Client: How does a small helical protein grip a surface where greasy and aromatic side chains lie among charged ones? The target is ribosomal RNA large subunit methyltransferase H from Synergistales.

Target sequence: MKIVIITVGQPRNQNIAELINEYSKRCRPFMPLEFEHVPEARGASAPEKAIEQESDGLLKRIKNRDYLVLLDEKGEQFTSVAFSQWVYRSIGEVRGRLVFVIGGSHGVAERVKKRSQVKIALSMLTFPHELCLLFLTEQLYRAIAIHEGMSYHH

Starting minibinder: QSPLEIQVEKLRAMVRRHQAELPEAIEEYESGEGGERERARREIANLRIDIEMLRRMIRIVQSFIAAARAQ

Predicted structure:
Amino acid sequence: MKIVIITVGQPRNQNIAELINEYSKRCRPFMPLEFEHVPEARGASAPEKAIEQESDGLLKRIKNRDYLVLLDEKGEQFTSVAFSQWVYRSIGEVRGRLVFVIGGSHGVAERVKKRSQVKIALSMLTFPHELCLLFLTEQLYRAIAIHEGMSYHH
Amino acid sequence: QSPLEIQVEKLRAMVRRHQAELPEAIEEYESGEGGERERARREIANLRIDIEMLRRMIRIVQSFIAAARAQ
Repeated sequence: MKIVIITVGQPRNQNIAELINEYSKRCRPFMPLEFEHVPEARGASAPEKAIEQESDGLLKRIKNRDYLVLLDEKGEQFTSVAFSQWVYRSIGEVRGRLVFVIGGSHGVAERVKKRSQVKIALSMLTFPHELCLLFLTEQLYRAIAIHEGMSYHH
Repeated sequence: QSPLEIQVEKLRAMVRRHQAELPEAIEEYESGEGGERERARREIANLRIDIEMLRRMIRIVQSFIAAARAQ
């Protein structure tokens, strides 16, 4: 079973990218993480066009049987324990991939929201977009630590 | 207090909790033998790595806070 994280853009800060990679490596023995990205629609004349282009890119990466989790500021909030339980239950129940989607700075098109099976708000999504991927990756590592009884959770 | 400042405090609390576990893990390593000693050694290594990664995350978030204040 593989968890896929699909983002609009990639972190430009090398310290962020390295730390994401370190957390991903620590997840690998328990819960391998795969990362995909779609281009940011930079230079689009209007935010609506950027949203549409980015959303088309996201949907091209999403398969019919994917269980899609959209990170959304209006989504369901979880404690770390509840998130761990939800992730592990979801892994056991889904037949395809468990896919987390992080949209661009202006959000996603309505059709992406309608495609999502669940919307979650991990912490405060008012953070700079670059930090969202880092925080999600750390939260997934924390979910493993909770499930496995590792000290990281404390 | 901004959302990023709140996040830094949460991360700092995590560092403090992990640091507080080190003395016990070290004592287990020093007093243990065989499999118990090896498990304690791995726990110490994991705690140190986790603390380092959390400190790196704190520095990153702090850089965003500093950039926001400079504007």

Consultant: It has to cover the nonpolar patches while leaving the charges partners or water. Every structure and outcome here is calculated, and none is measured.

Client: With the starting design as the reference, what do binder mutations P3A and N46H do?

Consultant: Predicted affinity increases. A3 keeps proline's contact with target F127 and trades M124 for L125. N46 only grazed target R26, whereas H46 hydrogen-bonds to Y141 and lies against it and M150. That new anchor plausibly helps, though the mutations share the credit. This mutant becomes the reference.

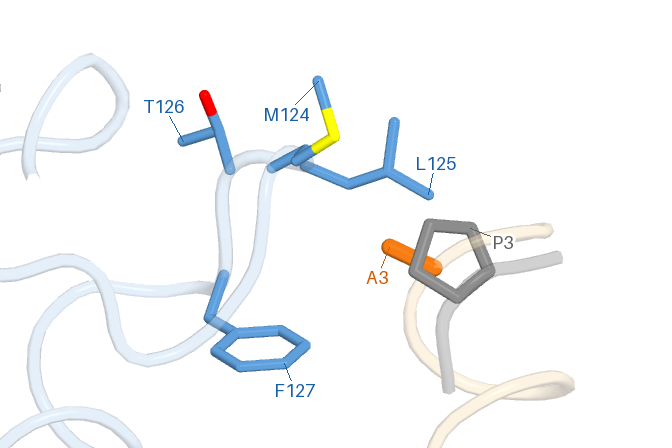
P3A near target M124, L125 and F127, with the old side chain gray, the new orange and target residues blue. The close-ups each come from a single predicted structure, whose polar contacts are dashed; a bond that most other predictions lack is treated as absent in the text.

Client: What about M53F with I60F?

Consultant: The mutant ranks far worse, with no reliable pose. M53 nestled among target L19, Y23, R26 and Y141, and I60 against N15, I16 and L134. Rigid rings may not fit one or both places.

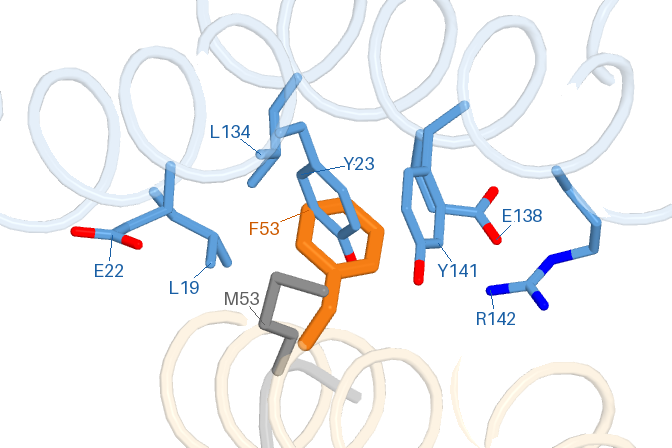
M53F laid onto the reference pose, near target L19, Y23 and Y141.

Client: And R56Q with M57I?

Consultant: Predicted affinity decreases sharply. Q56 still meets target L19, but I57 keeps only Y23 and L134, losing methionine's reach to L19, F135 and E138. A shorter, branched chain probably fills this pocket poorly.

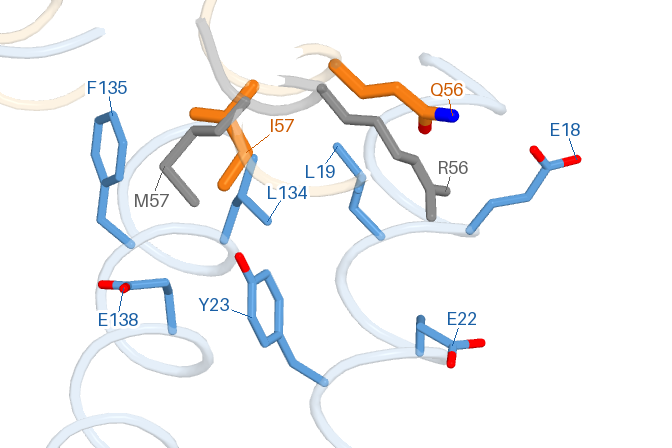
M57I and R56Q near target L19, Y23, L134 and F135.

Client: How do L4V and M53K fare?

Consultant: They come out far behind in the prediction, and the binder sits differently. Position 4 moves from target P128 to N15 and I16. K53 leaves methionine's site for F135 and a hydrogen bond to the F78 backbone, perhaps because its charge suits the old surroundings badly.

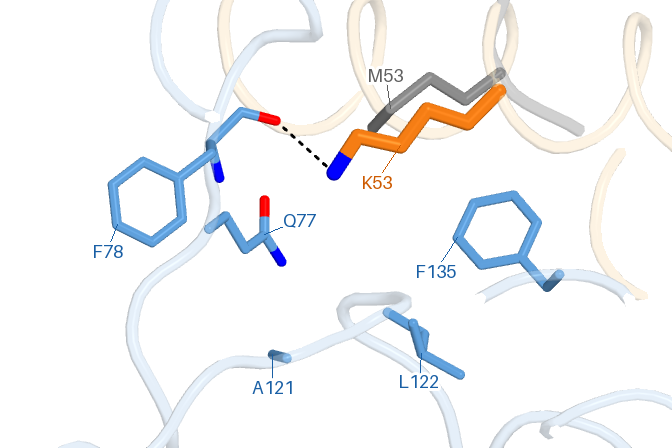
M53K near target F78 and F135, with the old binder laid onto the new pose.

Client: What if A3P restores proline, alongside M57Q?

Consultant: That ranks lower. P3 holds target L125 but loses F127. Q57 keeps L19 and hydrogen-bonds to Y23, yet gives up L134, F135 and E138. The bond may not repay the lost packing.

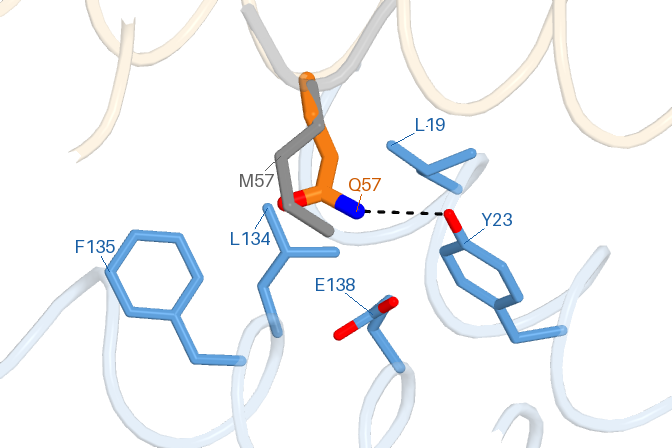
M57Q near target L19, Y23 and F135.

Client: What comes of I6M and F64S?

Consultant: Predicted affinity decreases greatly. Position 6 hardly engages the target either way. F64 covered target I16, P128, E130 and L131, while little serine just brushes P128 and L131, making the missing ring the likelier cause.

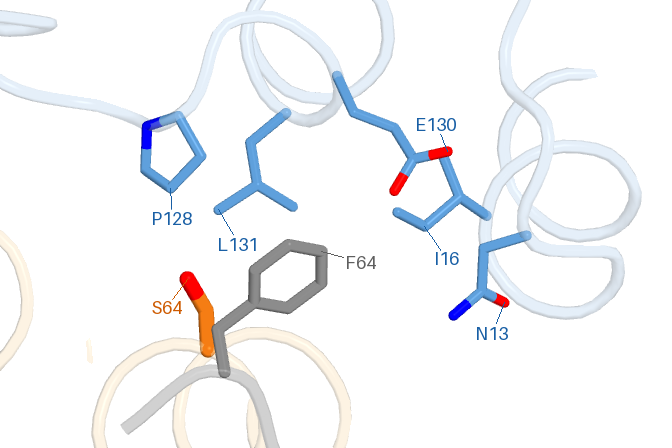
F64S near target I16, P128 and L131.

Client: Suppose we take M14D and H18N?

Consultant: The ranking is essentially unchanged. D14 replaces packing against target R142 with a salt bridge, and N18, unlike the loosely placed histidine, hydrogen-bonds to the Y152 backbone. But binder D50 shifts from R142 to R26, and H46 loses its bond to Y141, so gains and losses may cancel. The reference stays.

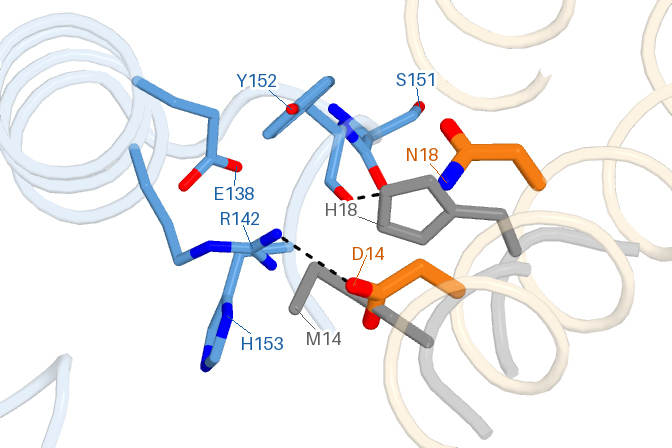
M14D and H18N near target R142 and Y152.

Client: What about H46Y with R56L?

Consultant: This mutant ranks much lower. L56 keeps target L19 and adds N15, but Y46 finds no stable partner where histidine held Y141 and M150. The binder's D50 salt bridge also goes. Tyrosine may be too long for that spot.

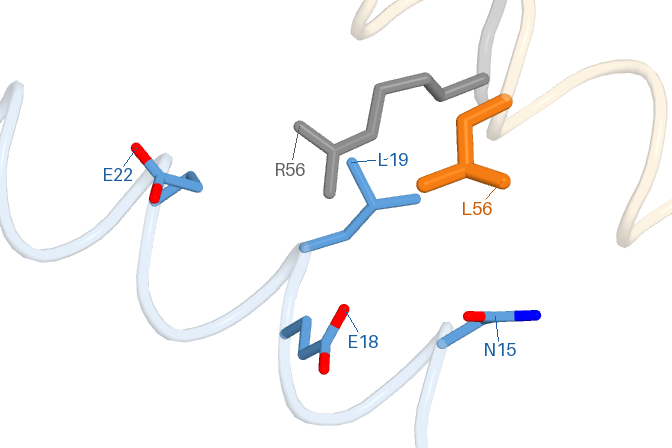
R56L near target N15 and L19.

Client: And E43Q with F64Y?

Consultant: Predicted affinity stays about level. E43 only skimmed target M150, while Q43 packs and hydrogen-bonds with Y152. Y64 preserves phenylalanine's contacts and adds a hydrogen bond to E130. The extra bonds bring no evident gain, possibly because water serves these groups equally well, and neither mutation is kept.

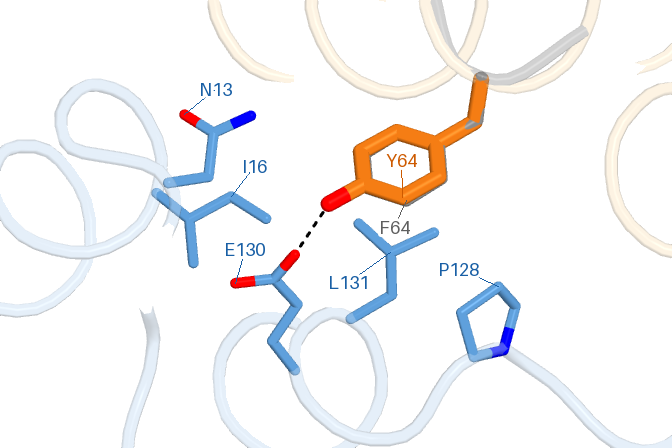
F64Y near target I16, P128, E130 and L131.

Client: How about R56V and F64W?

Consultant: The pair falls far behind in the prediction, without a trustworthy pose. R56 rested on target L19, and F64 on the patch around P128. Tryptophan may be too bulky, and valine is a poor helix former, but the effects cannot be separated.

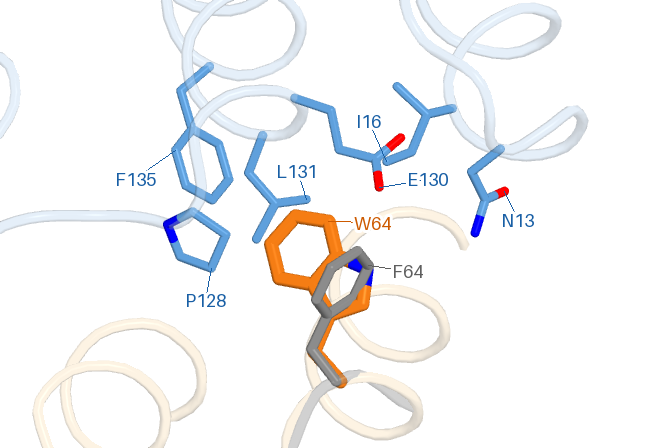
F64W laid onto the reference pose, near target I16, P128 and L131.

Client: What do R56F and M57W give?

Consultant: A far worse rank, and again no dependable pose. The old side chains both met target L19, with M57 reaching in to L134 and F135. Large rings there could hold the helices apart.

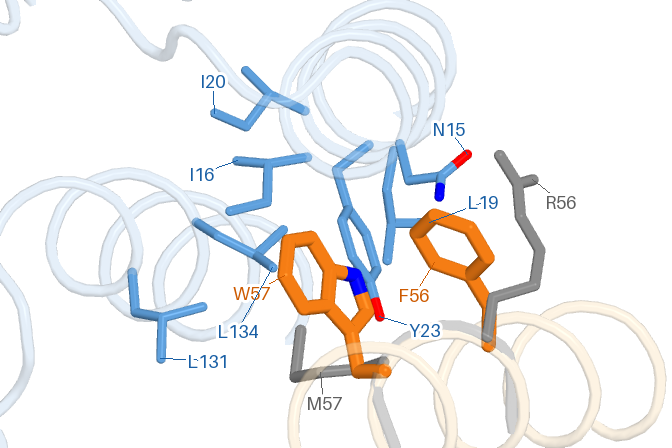
M57W and R56F laid onto the reference pose, near target L19, Y23 and L134.

Client: What happens with A3G and L54E?

Consultant: Predicted affinity decreases. Without alanine's methyl group, G3 loses target L125 and scarcely reaches F127. Position 54 makes only glancing contacts before and after, though glutamate brings a charge near Y23. Binder H46 and D50 also lose their polar links, so the cause is uncertain.

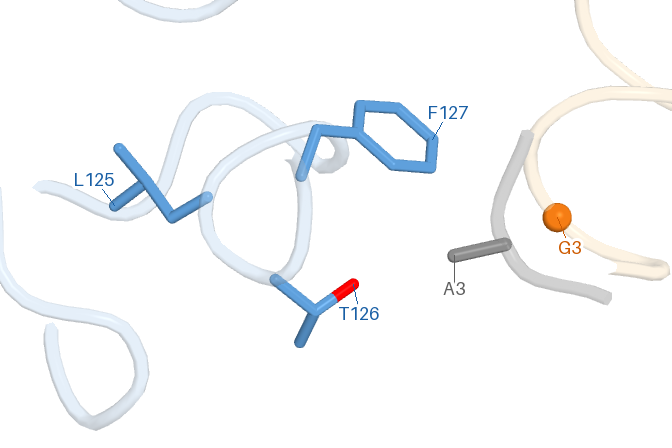
A3G near target L125 and F127.

Client: And M53Y with I60M?

Consultant: It ranks far lower, with no credible pose to show what replaces the packing against target L19, Y23 and I16. As with phenylalanine, a ring at 53 may crowd the site, although position 60 changes both times too.

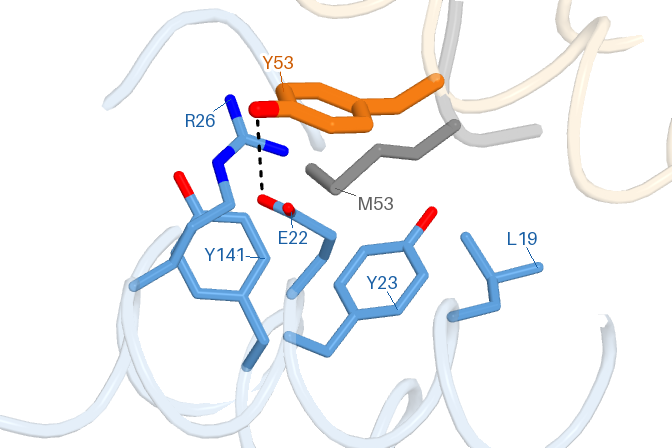
M53Y near target L19, Y23, R26 and Y141.

Client: How do L54M and F64L compare with the reference?

Consultant: They come out behind in the prediction. M54, like leucine, only grazes the target. L64 retains target L131 but loses I16, P128 and E130, suggesting that this patch needs a ring's breadth as well as greasiness.

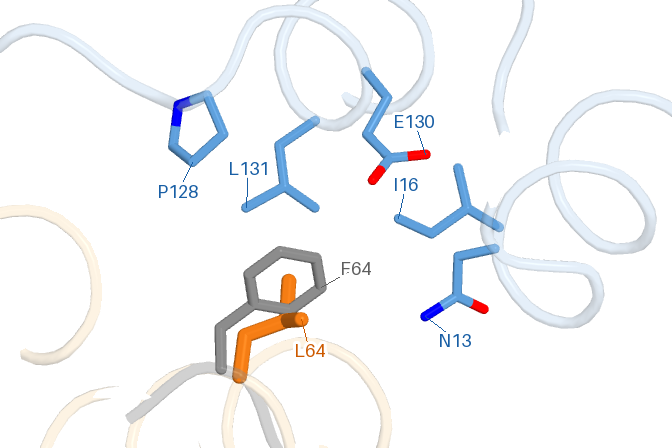
F64L near target I16, P128 and L131.

Client: What about E43L with D50T?

Consultant: This mutant ranks higher. L43 settles against target M150, which glutamate hardly reached. T50 gives up aspartate's salt bridge with R142 to pack and hydrogen-bond with Y141. Less charge and more nonpolar surface seem to suit this corner, though neither mutation is tested alone. Both enter the reference.

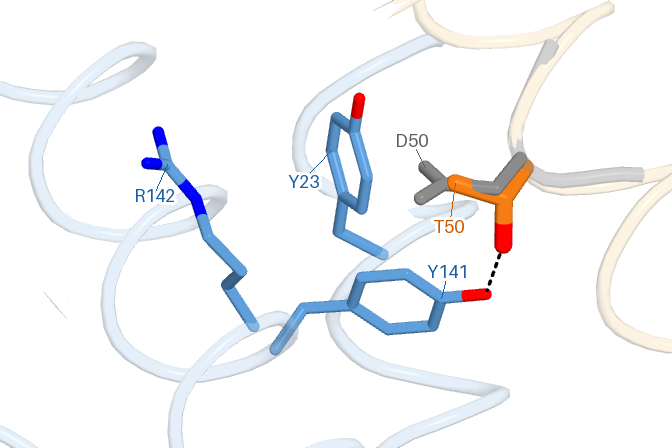
D50T near target Y23, Y141 and R142.

Client: What do M14S and R17G change?

Consultant: Predicted affinity hardly moves. S14 swaps packing against target R142 for hydrogen bonds to it and the H154 backbone. Position 17 stays marginal, while binder H18 and E21 gain contact with H154. The target's tail seems to accept several arrangements, and the reference stands.

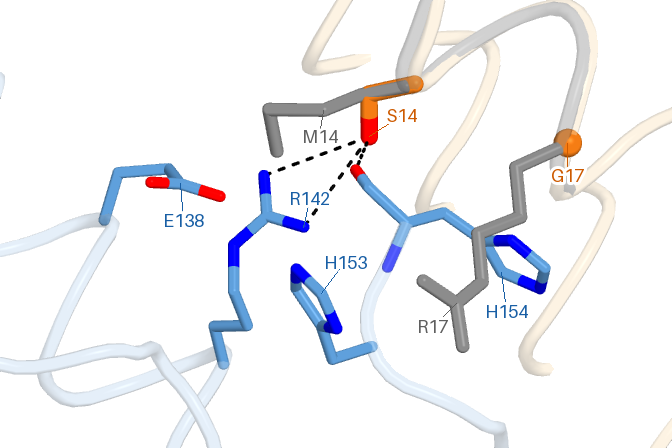
M14S and R17G near target R142, H153 and H154.

Client: And L47H with M57E?

Consultant: The mutant ranks much worse. L47 had no lasting contact, and H47 merely brushes target S151. E57 keeps L19 and L134 and hydrogen-bonds to Y23, but loses F135 and puts its charge near E138. Binder H46 also lets go of Y141 and M150, so either mutation could be responsible.

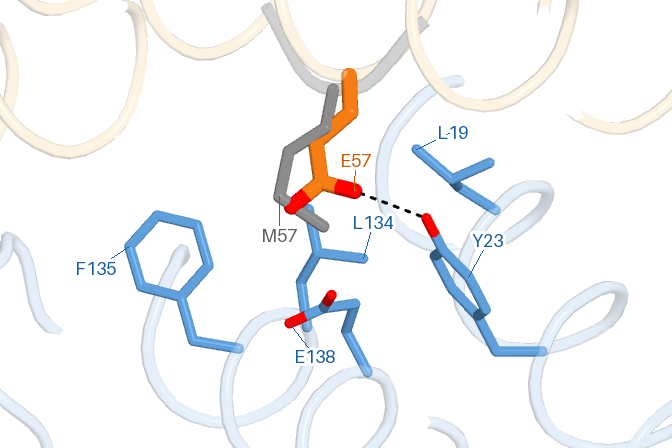
M57E near target Y23, L134 and E138.

Client: How does Q7K fare with M14S?

Consultant: It comes out behind in the prediction. Q7 lay across target F127 and F135, while K7 holds only F135. S14 now leaves R142 and only skims Y152, and binder H46 loses its contacts. Since M14S is tolerated alongside R17G, lysine is the likelier culprit.

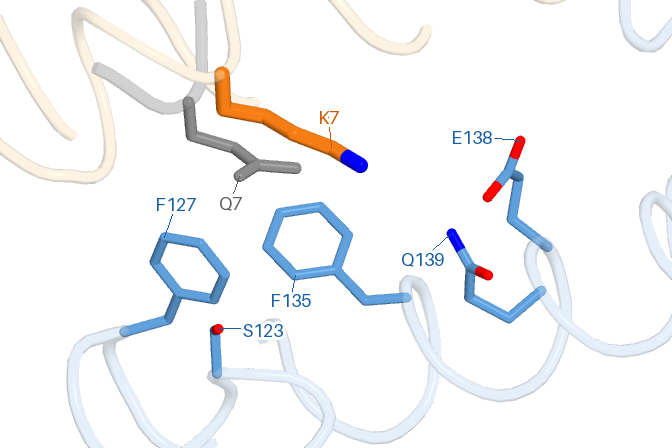
Q7K near target F127 and F135.

Client: What about M53L with M57E?

Consultant: It ranks about the same. L53 keeps target L19, E22 and Y23 but loses R26 and Y141. E57 here preserves methionine's packing, including F135, and hydrogen-bonds to Y23 despite the like charge of E138. So glutamate can be accommodated at 57, perhaps when that packing survives, although the contacts do not fully explain why. The reference is retained.

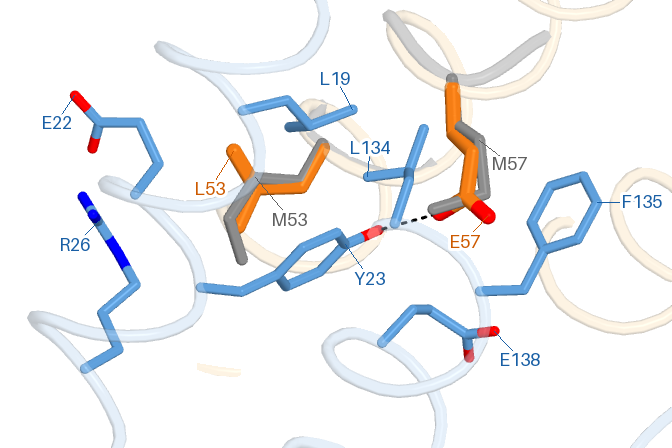
M57E and M53L near target L19, Y23, F135 and E138.

Client: Which design is best overall?

Consultant: The one carrying P3A, E43L, N46H and D50T. It ranks better than the start, with a confidently predicted interface.

Final sequence: QSALEIQVEKLRAMVRRHQAELPEAIEEYESGEGGERERARRLIAHLRITIEMLRRMIRIVQSFIAAARAQ

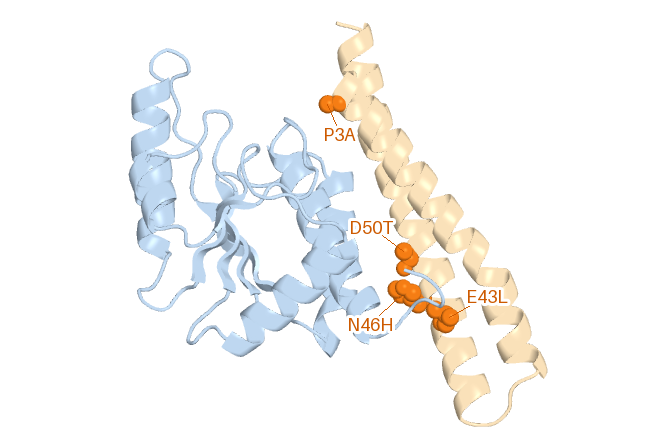
The final complex, with the target pale blue, the binder pale orange and side chains that differ from the start as orange spheres.

Client: So what does this target want from a binder?

Consultant: The predictions favor flexible, unbranched methionines at binder positions 53 and 57, against target L19, Y23 and F135, with I60 beside them. Leucine at 53 with glutamate at 57 is tolerated as a pair. Position 64 wants phenylalanine or tyrosine over target I16, P128 and L131. Binder L43, H46 and T50 supply packing and uncharged hydrogen bonding around target M150 and Y141, while binder A3 and Q7 cover target F127. Positions 14, 17 and 18 look more permissive.

Because the mutations come in pairs, the warnings are inferences. The predictions argue against rings at 53, 57 or 60, lysine at 7 or 53, isoleucine at 57, tyrosine at 46, and anything much smaller or larger than phenylalanine at 64. They give little reward for extra hydrogen bonds alone, and favor keeping the nonpolar packing intact.